The target is the phage gp6-like head-tail connector protein from Streptosporangiales.

Target sequence: MADTITAIVNADEVAVRAGLPLPLDATARAVIEEAIEDAYAEAAAHLRRPPLPETFTQKGVRADGRGGWLLNYDPVVEVLKVEPETIASDPAWEYSPPRYTITYRAGLDPATDPRYGRVLARYLKWAAANSPLVRRLAQTVPGSRLIASVNIEGQGVSYENAATGQDAAGAPPTLASLDEWVRPIVYQAPDLGPHPIETGMAWQF

Starting nanobody, numbered sequentially along the chain: EVQLVESGGGLVQAGGSLRLSCVASGITLSRHVLAWYRQPPGNERDWVATITRRGAVYADSVKGRFTVSRDNAKNTLYLQMNSLEPEDTATYYCWDFNGNIWGQGTLVTVSS

Structure prediction before any mutation:
């Protein structure tokens, strides 16, 4: 889980959304932080890519033939390190294309897409506030109220659930709010044969 | 039936150690938020420690002396209490936050 989750949403923000009093005691903070990580994991599963940039190290990487690399995670933010791998002592490997260990950052990046960052932060805040853990917390904290419905200037507000009710600004966020950034399904081309620099010795006829 | 049963309490001299156990039946505690509370004689129930999947948090009065842990295979929550002081005298309760279930408590008495 990326350490940068707290840069876009923290426990106090979720507590306010959930109608919990501040300051949070240590138990309440721990419960809410777990709920935020659960929401982040749900977003990651939905997007099929890291919701925030993370650092990965990938071994056995081959060039893609277009000046880039065949990496497991996208979108690639930057390549940090490229290390040629040690050639195995197997004589057939002398004719194989080189392999690399690559350290890189990948994931959706609010710094380059601030609209994504706002949508993600809004989703995480609402999902955590509506989570079973936070709902249970609100039931156990004296004086807490879930702000699901509050009558403001002629609009109805209930104490039912703030994250499932409409806010004054628009529709509640869901996983579908992230659909624009879901990883496209990419057909993987088949391996079309022996490596280009191989000569007669290793070919299967 | 669903229940939590604490054990391991007793009389101990100041500076001593005890380990409390809380065994669950009828429910599985893995991945649950669990806590220890204590009620000193004639006083309100005070929070001691909470354990989540991320780790444990402690009241300032017990930090460094008490350790909470769980054994999911035994469906048991533990409280290791070291360097006990007379102020630690209380009935200790375990609590399953997820199910809102309390144990019946185990008495710990710390003598001077």
């Amino acid at each position: 889980m990326a350490d940068t989750i707290t840069a876009i949403v923290n426990a106090d923000e979720v507590a306010v959304r959930a109608g919990l009093p501040l300051p949070l005691d240590a138990t309440a903070r721990a419960v809410i932080e777990e709920a935020i990580e659960d929401a982040y994991a749900e977003a990651a599963a939905h997007l099929r890519r890291p919701p925030l940039p993370e650092t990965f190290t990938q071994k056995g990487v081959r060039a893609d033939g277009r000046g880039g690399w065949l990496l497991n995670y996208d979108p690639v933010v930057e390549v940090l390190k490229v290390e040629p791998e040690t050639i195995a002592s197997d004589p057939a490997w002398e004719y194989s294309p080189p392999r690399y260990t690559i350290t890189y950052r990948a994931g959706l990046d609010p710094a380059t897409d601030p609209r994504y960052g706002r949508v993600l932060a809004r989703y995480l805040k609402w999902a955590a506030a509506n989570s079973p853990l936070v709902r249970r917390l609100a039931q156990t904290v004296p004086g807490s109220r879930l702000i699901a419905s509050v009558n403001i200037e002629g609009q109805g507000v209930s104490y039912e659930n703030a994250a499932t009710g409409q806010d004054a600004a628009g529709a509640p966020p869901t996983l579908a709010s992230l659909d624009e950034w879901v990883r496209p399904i990419v057909y993987q081309a088949p391996d079309l044969g022996p490596h280009p620099i191989e000569t007669g010795m290793a070919w299967q006829f | 039936e669903v229940q939590l049963v604490e054990s391991g309490g007793g009389l101990v001299q100041a500076g001593g150690s005890l380990r409390l156990s809380c065994v669950a039946s009828g429910i599985t505690l893995s991945r649950h938020v669990l806590a220890w509370y204590r009620q000193p004689p004639g006083n309100e129930r005070d929070w001691v420690a909470t354990i989540t999947r991320r780790g444990a948090v402690y009241a300032d009065s017990v930090k460094g002396r008490f350790t909470v842990s769980r054994d999911n295979a035994k469906n048991t929550l533990y409280l290791q209490m070291n360097s006990l002081e007379p102020e630690d005298t209380a009935t200790y309760y375990c609590w399953d936050f997820n199910g809102n279930i309390w144990g019946q408590g185990t008495l710990v008495t710390v003598s001077s």

All structures and binding changes here come from computational modelling, with nothing measured.

## Trial 1: T50N and R54Y

The predicted binding change for T50N with R54Y, both in CDR2, is a large decrease. T50 hydrogen-bonds to target T27, while R54 lies against target E33 and forms a salt bridge with E37. Asparagine changes the hydrogen-bond geometry and tyrosine removes a positive charge. Either could matter, but the variant has no reliable pose to inspect.

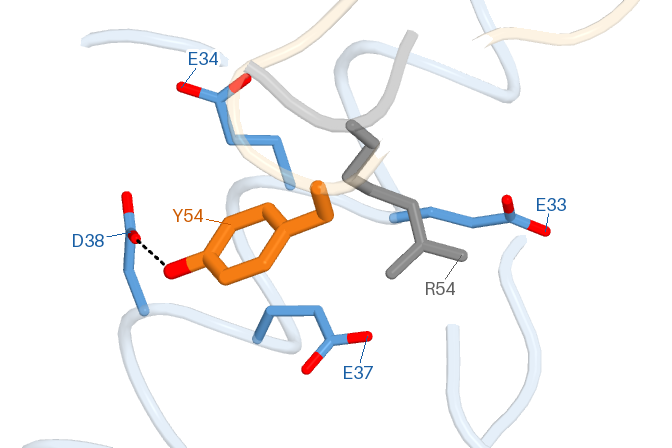
R54Y near target E33, E34, E37 and D38, with the old side chain gray, the new one orange and target residues blue. Throughout, dashed lines are the polar contacts of just the one model drawn; a bond that most other predictions lack is treated as absent in the text.

## Trial 2: R53M and F97P

R53M in CDR2 with F97P in CDR3 likely disfavors complex formation strongly. R53 pairs with target E34 and D38, and F97 rests on target V31, L133, R136 and L137. Methionine cannot form salt bridges, and proline trades a broad ring for a backbone constraint. Both contact patches may suffer, though the modelled placement is uncertain.

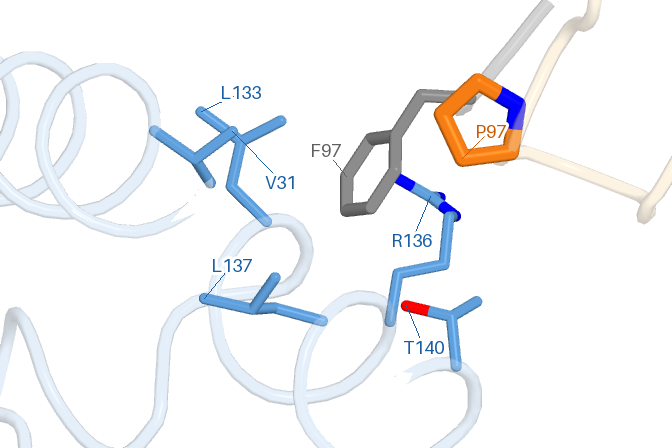
F97P, laid onto the earlier pose, with target V31, L133, R136, L137 and T140.

## Trial 3: V33Y and F97Y

The variant with V33Y in CDR1 and F97Y is predicted to bind far less strongly than the best design so far, still the starting nanobody. Binder V33 and F97 both touch target V31. Extra bulk and hydroxyl groups may fit poorly on this largely hydrophobic surface, but no dependable pose shows a clash.

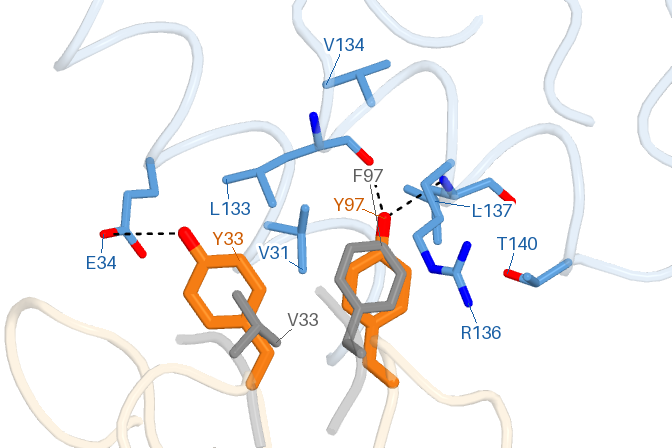
V33Y and F97Y with target V31, L133, R136 and L137.

## Trial 4: F97L and N98G

Given F97L and N98G in CDR3, predicted binding stays about level. Leucine keeps the contacts with target V31 and R136, gives up L133 and L137, and reaches T140. N98's backbone hydrogen bond to target R136 fades to a glancing touch with glycine. An aromatic ring thus seems dispensable at 97, but neither substitution is kept.

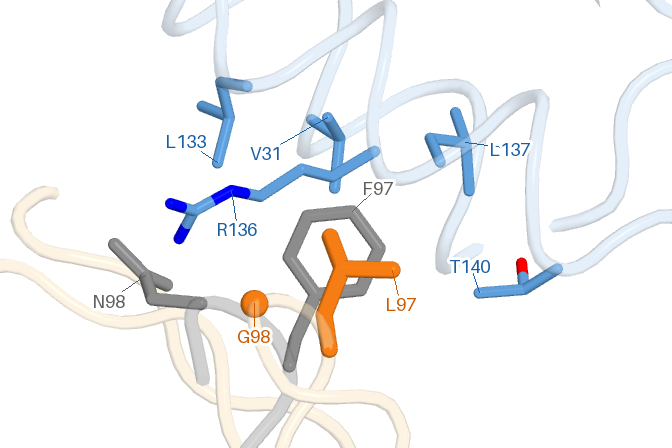
F97L and N98G with target V31, L133, R136, L137 and T140.

## Trial 5: T50S, R53Q and F97L

With T50S, R53Q and F97L, the modelled interaction is weakened, and the pose becomes uncertain. Serine lacks the methyl group threonine can offer target T27, and glutamine has no charge for target E34 and D38. Since leucine at 97 was tolerated in trial 4, suspicion falls on the two CDR2 substitutions.

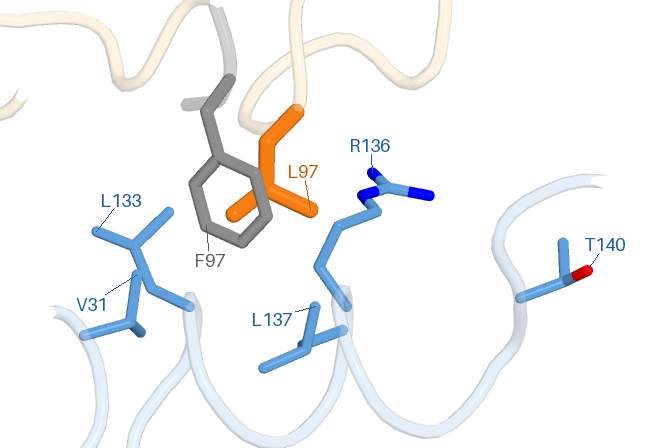
F97L with target V31, L133, R136, L137 and T140.

## Trial 6: V33I, R53K and F97L

V33I, R53K and F97L together are likely very detrimental to binding. Each looks conservative: lysine keeps the charge facing target E34 and D38, and the other two stay hydrophobic. Reshaping two side chains that share target V31 might spoil their joint fit, but without a credible pose the cause stays open.

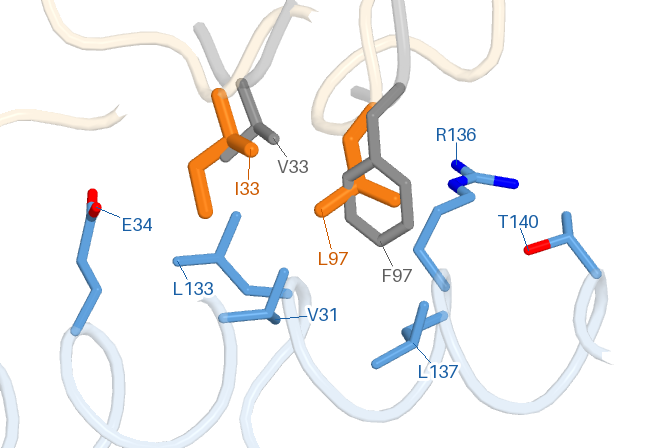
V33I and F97L with target V31, L133, R136 and L137.

## Trial 7: R53K and R54T

For R53K with R54T, the computed change in binding is negligible. K53 retains the backbone hydrogen bond to target E34 and the salt bridge to D38, though not the one to E34. T54 merely grazes target E37, which arginine had paired with. Lysine can apparently serve at 53, and the charge at 54 is not essential here. The starting design stays.

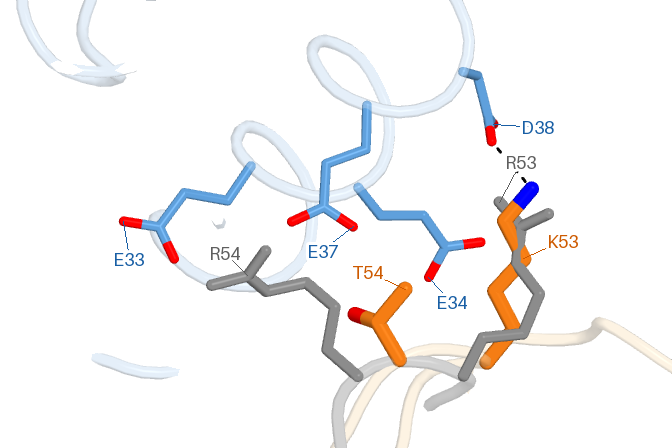
R53K and R54T with target E33, E34, E37 and D38.

## Trial 8: F97L and G99N

F97L with G99N, both in CDR3, likely favors complex formation. L97 sits against target V31, R136 and L137, while binder V33 picks up L133, which the phenylalanine used to touch. Neither glycine nor asparagine at 99 makes a lasting contact. Asparagine might restrain the loop, but the contacts don't establish which substitution helps. Both carry forward in the new best design so far.

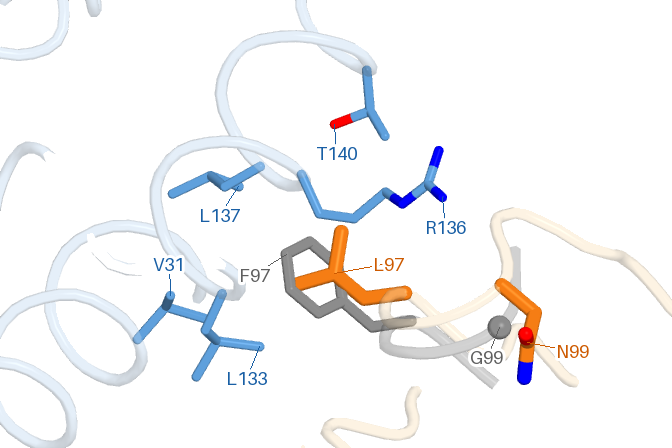
F97L and G99N with target V31, L133, R136, L137 and T140.

## Trial 9: R31Y, R53K and L97I

The R31Y, R53K, L97I variant is expected to bind much more weakly than the best design so far, and it has no well-defined pose. Binder R31 in CDR1 only brushes target E34, and lysine at 53 has been tolerated once. Isoleucine branches closer to the backbone than leucine and may fit less well against target V31 and L137, although losing R31's charge could also count.

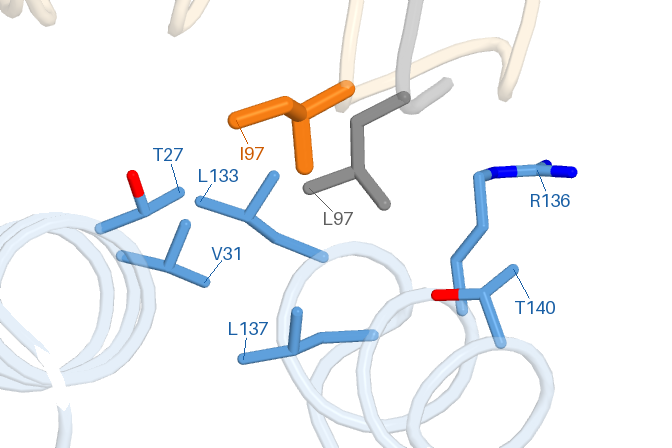
L97I with target T27, V31, L133, R136, L137 and T140.

## Trial 10: T50R, T52K and R53M

Predicted binding drops steeply with T50R, T52K and R53M in CDR2. Long charged side chains replace one threonine bonded to target T27 and another lightly touching A30 and E34, while methionine removes the salt bridges to E34 and D38. The pose is unreliable, but the result suggests that positive charge needs the right location, even on an acidic surface.

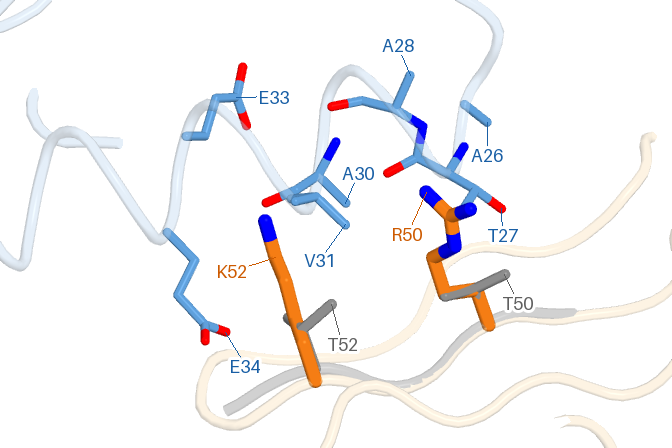
T50R and T52K, laid onto the earlier pose, with target T27, A30, V31 and E34.

## Trial 11: R53F, R54Y and N98I

In the R53F, R54Y, N98I variant, the predicted interaction is greatly weakened and no placement is trustworthy. The two arginines had formed salt bridges with target E33, E34, E37 and D38, which neutral rings cannot replace. That seems the likeliest cost, though isoleucine might also disturb the backbone bond from 98 to target R136.

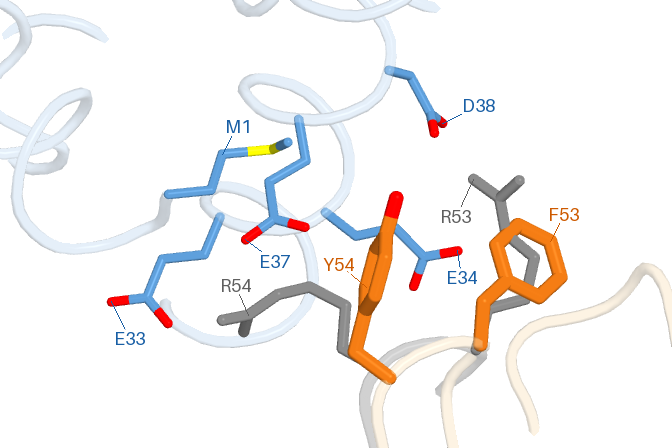
R53F and R54Y with target E33, E34, E37 and D38.

## Trial 12: T52L and R54K

T52L with R54K is likely beneficial for binding, relative to the best design so far. Where threonine made only faint contact, L52 nestles against target A30, V31 and E34, and binder V57 now reaches A30 too. K54 keeps the salt bridge to target E37, swaps E33 for D38, and makes a backbone hydrogen bond to E34. Fuller hydrophobic packing beside a retained charge plausibly explains the gain, and both substitutions are kept.

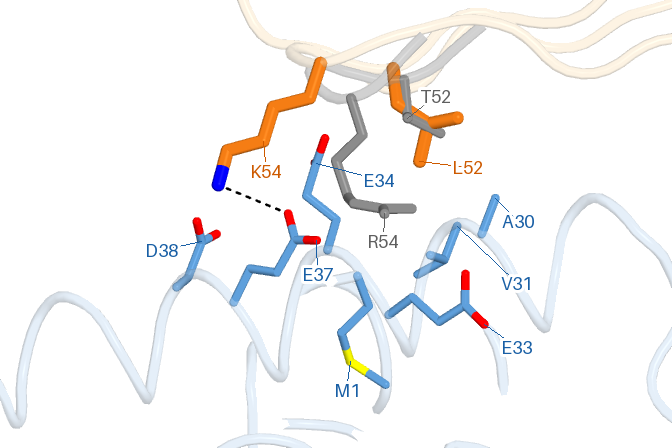
T52L and R54K with target A30, V31, E33, E34, E37 and D38.

## Trial 13: L97T and N99R

L97T with N99R gives a large predicted decrease in binding. L97 now lies on target L133, R136 and L137, and N99 just skims R136. Threonine offers less hydrophobic surface, and arginine could repel target R136. Both explanations are tentative because the variant's pose is unresolved.

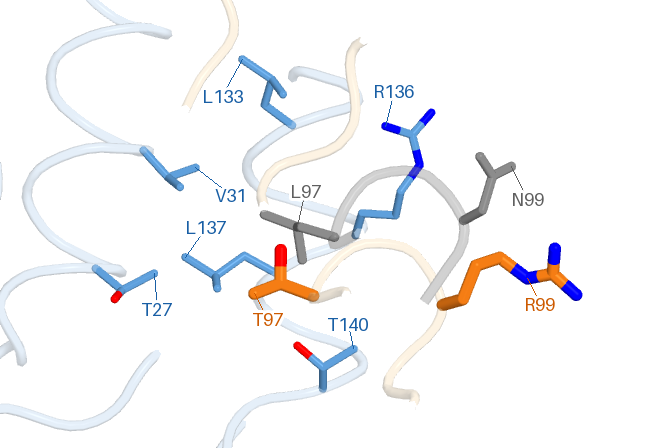
L97T and N99R with target L133, R136, L137 and T140.

## Trial 14: L52Q, N99E and N100L

L52Q, N99E and N100L likely hinder complex formation severely, leaving no convincing pose. Glutamine puts a polar amide where leucine covers target A30 and V31, and N100 in CDR3 had rested on target T140. Glutamate at 99 could in principle attract target R136, but any such benefit fails to rescue this combination.

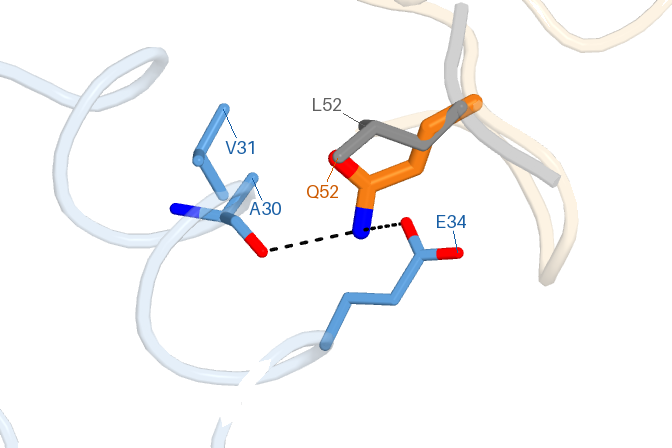
L52Q with target A30, V31 and E34.

## Trial 15: V57T and L97M

With V57T in CDR2 and L97M, the variant is predicted to bind less strongly than the best design so far. Position 57 moves from touching target A30 to hydrogen-bonding with T27. M97 keeps target L133 and R136, adding a backbone bond to the latter, but loses L137. Meanwhile binder V33 leaves target V31, and framework W47 loses its packing on A26 and its bond to T27. The binder seems to shift, and its new hydrogen bonds don't make up the loss.

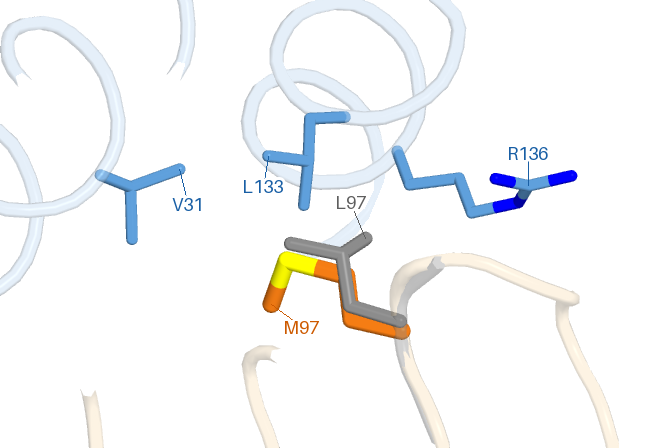
L97M, with the old binder laid onto the new pose, beside target V31, L133 and R136.

## Trial 16: L29V, K54R and G55R

Given L29V in CDR1 and K54R and G55R in CDR2, predicted binding rises. G55 had no lasting contact, whereas R55 forms salt bridges with target E33, E34 and E37. The restored R54 keeps its pairing with E37 and D38 and adds packing and a hydrogen bond to E34's backbone, though binder R53 stops packing on E34. Position 29 has no steady contact before or after. Better coverage of the acidic patch is the probable reason, although no substitution is tested alone. All three are kept.

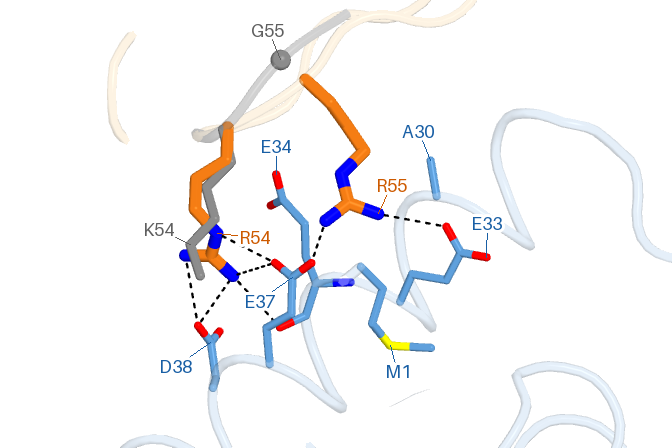
K54R and G55R with target E33, E34, E37 and D38.

## What the predictions favor

The design from trial 16 is the best overall, with a confidently modelled interface and far better predicted binding than the start. It carries L29V, T52L, G55R, F97L and G99N.

Final sequence: EVQLVESGGGLVQAGGSLRLSCVASGITVSRHVLAWYRQPPGNERDWVATILRRRAVYADSVKGRFTVSRDNAKNTLYLQMNSLEPEDTATYYCWDLNNNIWGQGTLVTVSS

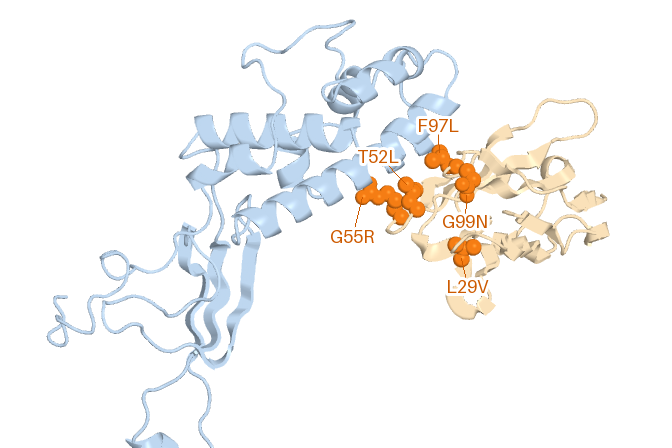
The final complex, with the target pale blue, the binder pale orange and side chains that differ from the start as orange spheres.

The predictions favor positive side chains at binder positions 53 to 55, facing the acidic helix surface of target E33, E34, E37 and D38. The best design has arginine at all three, though lysine can serve at 53 or 54. Next to these, leucine suits 52, over target A30 and V31. Binder W47 and T50 hydrogen-bond to target T27, V57 covers A26 and A30, and V33 bridges V31 and L133.

In CDR3, the N98 backbone bonds to target R136 and N100 touches T140. Leucine or phenylalanine is preferred at 97, although L97 is not among the final model's steady contacts.

Since substitutions always came in groups, the things to avoid are inferences: a neutral residue at 53, tyrosine at 54, long polar side chains at 52, charges at 99, and replacements for V33 or T50. At 97, proline, tyrosine, isoleucine, threonine and methionine all appear only in variants predicted to bind more weakly.